# Substitutions in a minibinder against a bacterial thioesterase

A phenylalanine on a helix, near a β-strand available for backbone pairing, marks the site on this bacterial thioesterase where a 91-residue minibinder is modelled. All structures and outcomes here are computed, and none is a laboratory measurement.

Target sequence: MKYFAHSQREFVYKYVVMRSDVDQFQHMSFANYLRLMFLATDALILGVHEYGLLMNNSRLITSKSNMQFKSQTVFGDNILIKVNSSNLQKDHFSLLFTYIIEESGTLVALGKQSLYFASLNTRTPIPTPSEITPLLESISVNERNLLYRY

Starting binder: DDFEELFRFFASQFLPSLQPILSFDDLYFDPDDIEIEVEDDDDDISRLVLRFRQDGNVVIAIFTYNRDDGEWSVTIINPPDGSDASAYLRD

The binder's fourth strand pairs with the target strand from Ser63 to Phe69, while its first helix lies against target Phe30, Ala31 and Phe38. Each step alters the binder and is compared with the parent sequence, the best design up to that point.

Step 1. Val74Ile alters a strand residue that packs on target Leu34 and Phe69 and bonds through its backbone to Asn66 and Met67. The variant looks like neither a better nor a worse binder in prediction. Isoleucine keeps every contact, probably because it is also hydrophobic and β-branched.

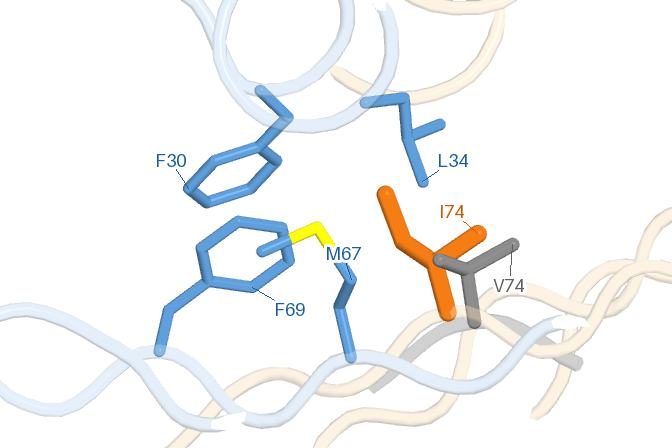
Val74Ile beside target Phe30, Leu34, Met67 and Phe69, with the old side chain gray, the new one orange and target residues blue. These views use one predicted model apiece and draw its polar contacts as dashes; only those that persist from model to model count as bonds in the text.

Step 2. Leu27Asn + Ser73Asn changes a loop residue with no stable target contact and a strand residue resting on target Gln68. The pair is a predicted loss for binding. The binder cannot be placed with confidence; asparagine's low strand preference may contribute, but neither substitution is tested alone.

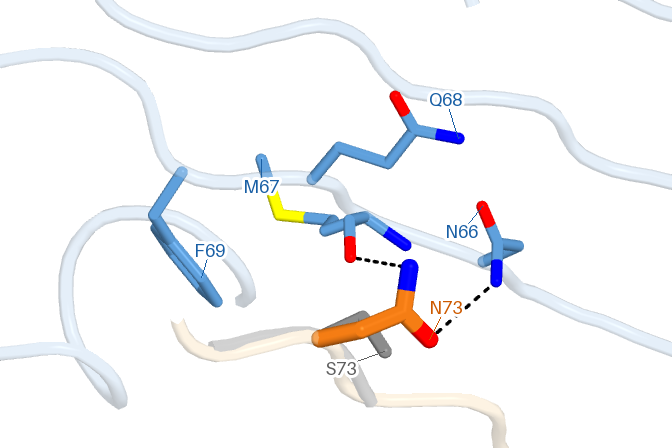
Ser73Asn near target Asn66, Met67, Gln68 and Phe69.

Step 3. Ser17Asn falls in the first helix, at a position without lasting target contact. The likely effect is that binding gets neither stronger nor weaker. Asparagine also stays clear of the target.

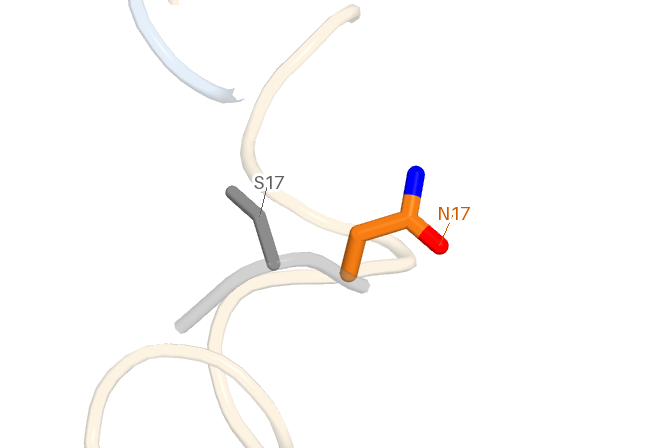
Ser17Asn, with the old binder overlaid on the new pose and no target residue near enough to draw.

Step 4. Ile77Gln + Arg90Lys replaces a strand residue grazing target Ser63 and Lys64 and a second-helix residue grazing Lys64. The computed outcome is negative for binding. No reliable pose emerges. Losing a strand-favoring isoleucine could be responsible, although the two effects cannot be separated.

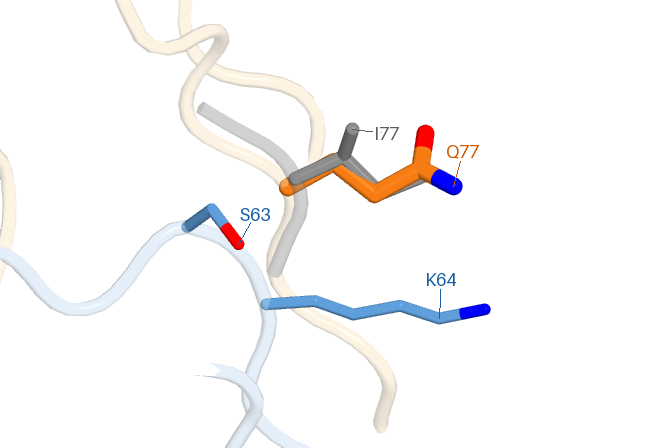
Ile77Gln near target Ser63 and Lys64.

Step 5. Phe24Val + Asp91Ser removes a first-helix ring lying on target Arg59, Ile61, Ala118 and Arg123 and changes the last residue, which has no regular partner. The variant is predicted to perform like the parent sequence. Neither new residue holds a contact, suggesting that the ring's packing contributes little.

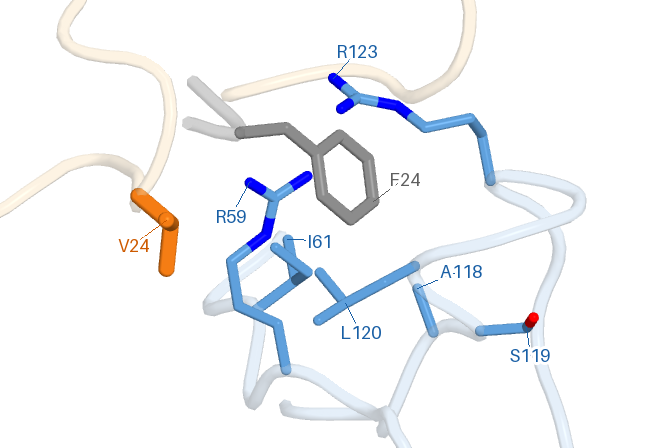
Phe24Val near target Arg59, Ile61, Ala118 and Arg123.

Step 6. Arg90Gln removes a positive charge that brushes target Lys64. The predicted effect on binding is neutral. Glutamine loses that contact, which was apparently too marginal to matter.

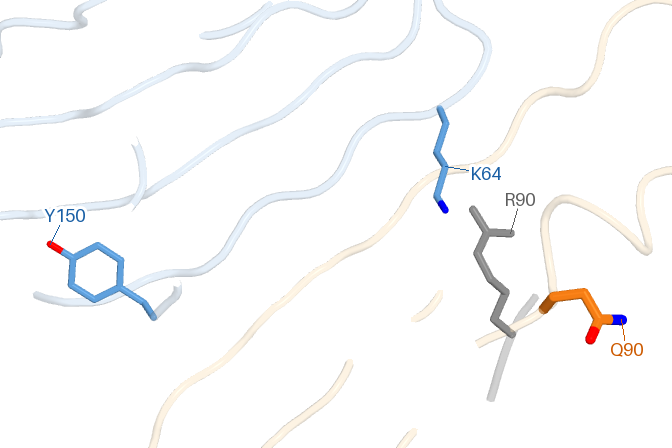
Arg90Gln near target Lys64 and Tyr150.

Step 7. Ser23Trp enlarges a first-helix residue whose backbone bonds to target Arg59. In the model, the variant binds about as well as the parent sequence. Tryptophan packs on target Arg59, Ile61, Ala118 and Arg123, and binder Asn78 gains a hydrogen bond to the backbone of target Thr62. As in step 5, this patch seems indifferent to aromatic bulk.

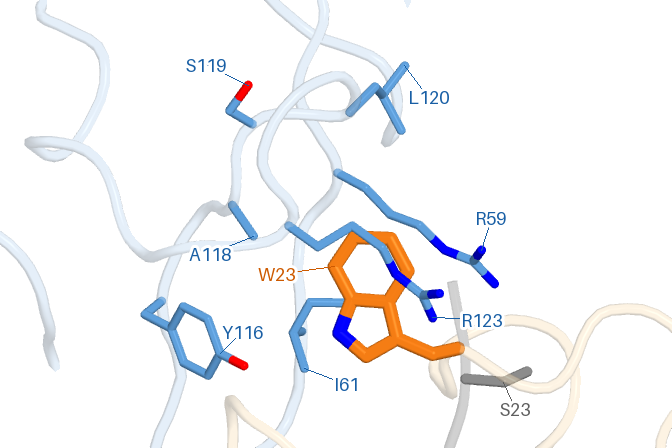
Ser23Trp near target Arg59, Ile61, Ala118 and Arg123.

Step 8. Ser23Ala + Arg90His revisits the residues that bond to target Arg59 and skim target Lys64, respectively. The pair is predicted to be binding-neutral. Alanine only grazes Arg59 and histidine has no persistent contact, so both original interactions appear dispensable.

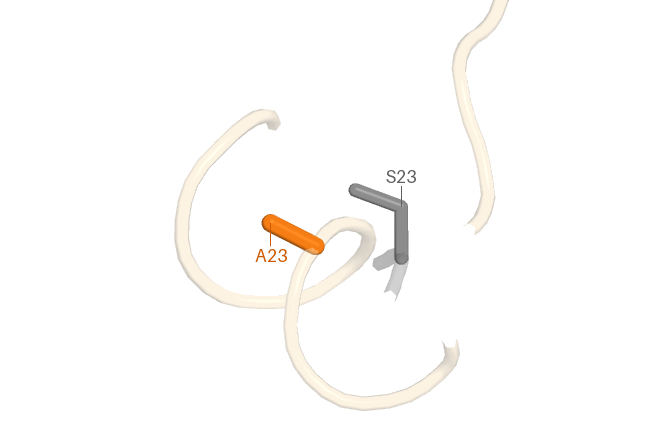
Ser23Ala, with the old binder overlaid on the new pose and no target residue within drawing range.

Step 9. Ile21Val + Arg90Ser shortens a first-helix residue packed on target Phe38 and Thr62 and again replaces the arginine near target Lys64. Binding is expected to stay about the same. Valine keeps only Phe38, which may be enough, and serine makes no steady contact.

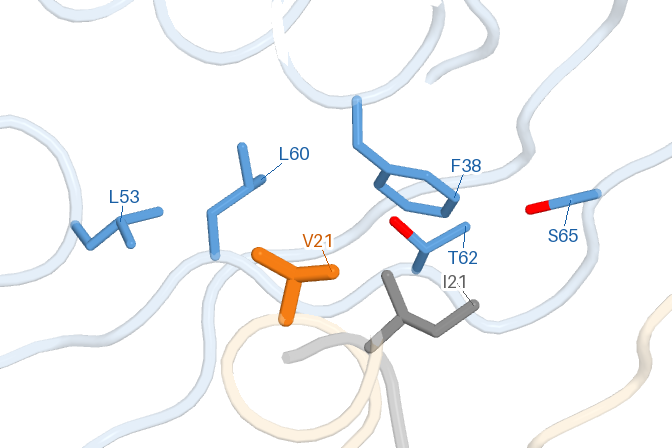
Ile21Val near target Phe38, Thr62 and Ser65.

Step 10. Pro20Asp replaces a first-helix proline in faint contact with target Arg59. The computed outcome is positive for binding, and the variant becomes the parent sequence. Aspartate has no stable partner, but the pose shifts. Binder Phe24 gains target Phe38, binder Asp25 packs on target Ile61 and bonds to the Thr62 backbone, and binder Ser23 loses its bond to Arg59. Removing proline's backbone constraint plausibly lets the helix settle differently.

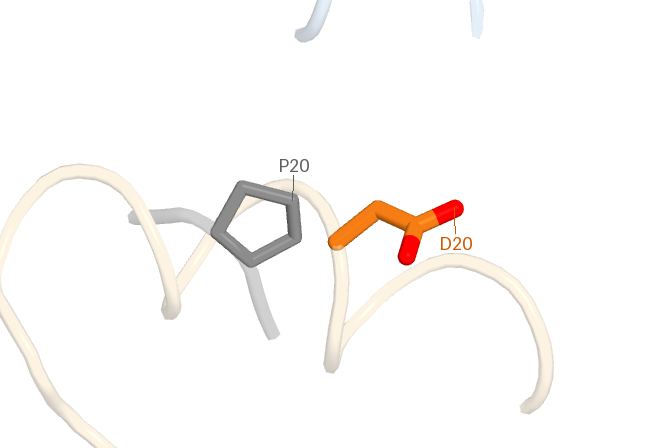
Pro20Asp, with the old binder overlaid on the new pose and no target residue close enough to show.

Step 11. Trp72Pro + Asn78Val alters two residues that pair with the target backbone, at Phe69 and Ser63, respectively; the tryptophan also packs on target Phe30. The variant is predicted to underperform the parent sequence by a wide margin. Both pairings persist and proline touches Phe30 and Phe69, but binder Phe24 and Asp25 lose the contacts gained in step 10. Proline may strain the strand, though this pair does not isolate it.

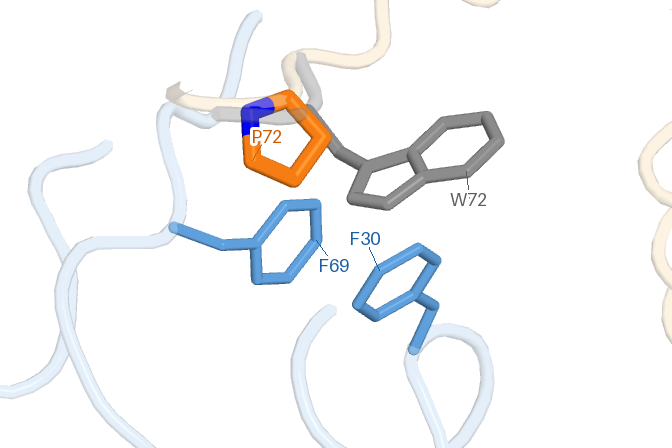
Trp72Pro beside target Phe30 and Phe69.

Step 12. Asp25His + Val74Ile changes the helix aspartate on target Ile61 and Thr62 and the strand valine on target Leu34 and Phe69. The prediction is favorable for binding, and both substitutions enter the parent sequence. Histidine packs on target Phe38 and Ser65 and hydrogen-bonds to Ser65, while isoleucine keeps Phe69 and its backbone bonds but loses Leu34.

Binder Phe24 gains target Leu34 and Arg35, and binder Ile77 packs on target Lys64. Binder Phe14 and Ile21 leave Leu34, and Phe14 also leaves target Ala31. A ring that both packs and hydrogen-bonds plausibly suits this mixed surface. However, Val74Ile was neutral only on an earlier parent sequence, so histidine cannot take sole credit.

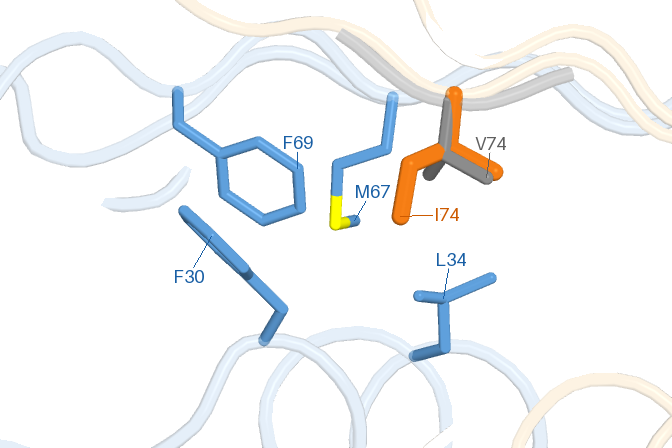
Val74Ile beside target Phe30, Leu34, Met67 and Phe69.

Step 13. Trp72Pro, now alone, replaces the strand tryptophan that lies on target Phe30 and pairs with Phe69. The modelled variant looks like a far worse binder. Proline retains a backbone bond to Phe69 and packs on it, but loses Phe30. Since step 11 suffered even with Phe30 touched, the likely cause is the loss of a broad aromatic face, proline's rigid backbone and missing amide hydrogen, or both.

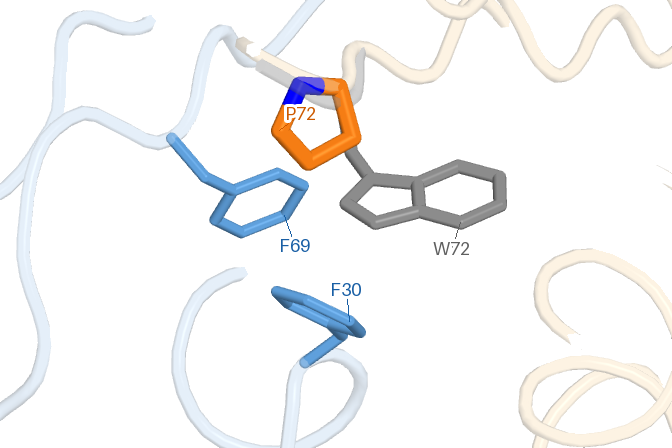
Trp72Pro beside target Phe30 and Phe69.

Step 14. Ile77Val trims a strand residue packed on target Lys64. This is a predicted loss for binding. Valine still touches Lys64, but binder Tyr88 no longer packs there, and binder Glu71 stops packing on target Lys70; binder Gln13 gains target Phe30. Isoleucine's longer hydrophobic side chain may support the surrounding packing, which would also fit step 4.

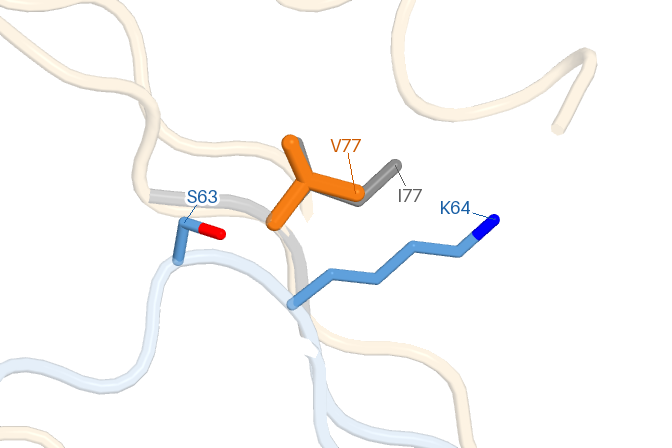
Ile77Val near target Ser63 and Lys64.

Step 15. Arg8Glu reverses a charge in the first helix, where no target contact is sustained. The likely effect on binding is negligible. Binder Ser17 gains target Ala31, but glutamate finds no partner, which probably explains the tolerance.

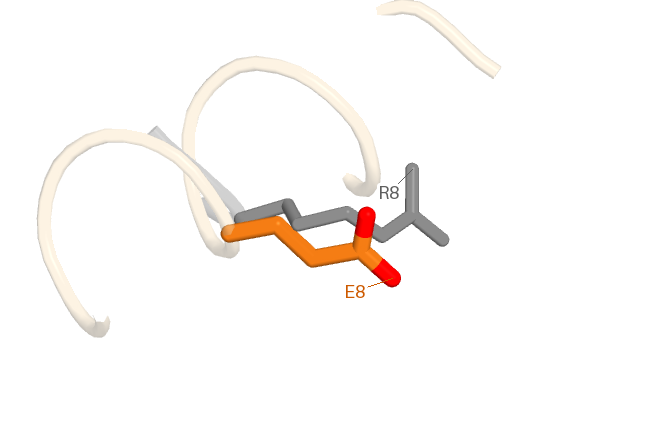
Arg8Glu, with no target residue near enough to draw.

Step 16. Ile36Val + Ile76Val shortens a first-strand residue without regular target contact and a fourth-strand residue paired with target Ser65. The computed outcome is flat for binding. Contacts are unchanged, presumably because valine suits a strand and the pairing uses only backbone atoms.

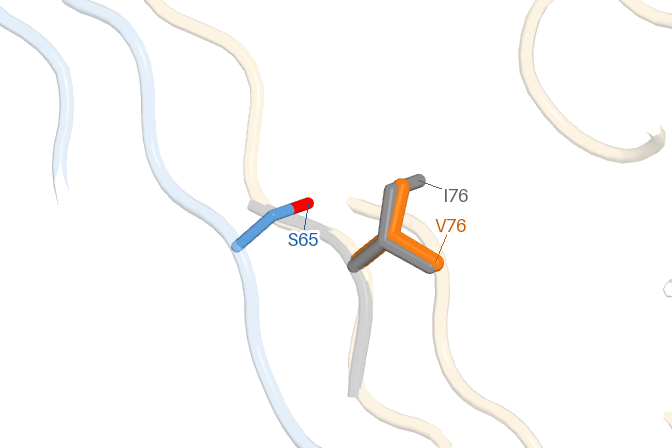
Ile76Val near target Ser65.

Step 17. Phe24Val is applied where the ring now covers target Ala31, Leu34, Arg35 and Phe38. The variant is predicted to match the parent sequence. Valine keeps all but Ala31. Binder Ile21 and His25 gain target Leu34 and binder Ile74 gains target Phe30, while His25 stops packing on target Ser65 and binder Tyr88 on target Lys64. This repacking may offset the smaller side chain.

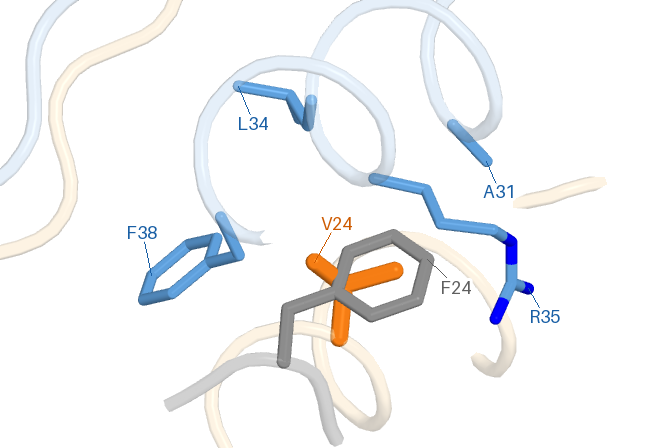
Phe24Val near target Ala31, Leu34, Arg35 and Phe38.

The best design overall carries Pro20Asp + Asp25His + Val74Ile. It has a confidently modelled interface and is predicted to bind far better than the starting binder.

Final binder: DDFEELFRFFASQFLPSLQDILSFHDLYFDPDDIEIEVEDDDDDISRLVLRFRQDGNVVIAIFTYNRDDGEWSITIINPPDGSDASAYLRD

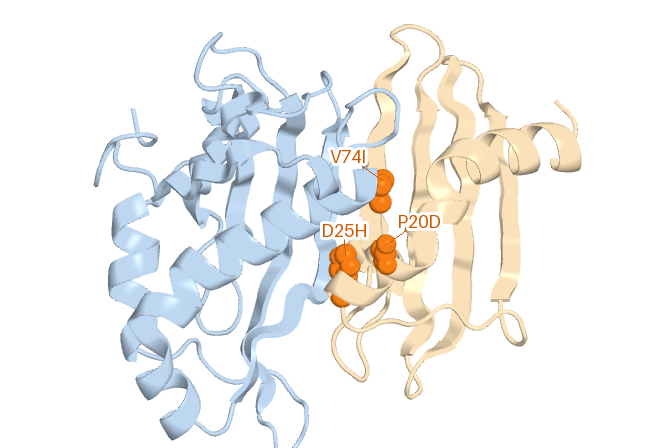
The final complex, with the target pale blue, the binder pale orange and side chains that differ from the start as orange spheres.

The predictions favor a binder strand that pairs with target Ser63, Ser65, Met67 and Phe69. Along it, they favor tryptophan at binder position 72 against target Phe30, valine or isoleucine at 74 and 76, and isoleucine at 77 against target Lys64. Binder Thr75 hydrogen-bonds to target Asn66, and binder Glu71 and Asp26 form salt bridges with target Lys70 and Arg59, respectively, although these three positions are not varied.

In the binder's first helix, the predictions favor aspartate over proline at 20 and a hydrophobic residue, large or small, at 24 against target Leu34 and Phe38. Histidine at 25, introduced together with Ile74, suits target Phe38 and Ser65. Binder positions 8, 17, 23 and 90 tolerate most changes tried, and aromatic bulk near target Ile61 and Arg123 brings no predicted benefit. The changes to avoid are proline at 72, valine at 77, and the pairs Leu27Asn + Ser73Asn and Ile77Gln + Arg90Lys.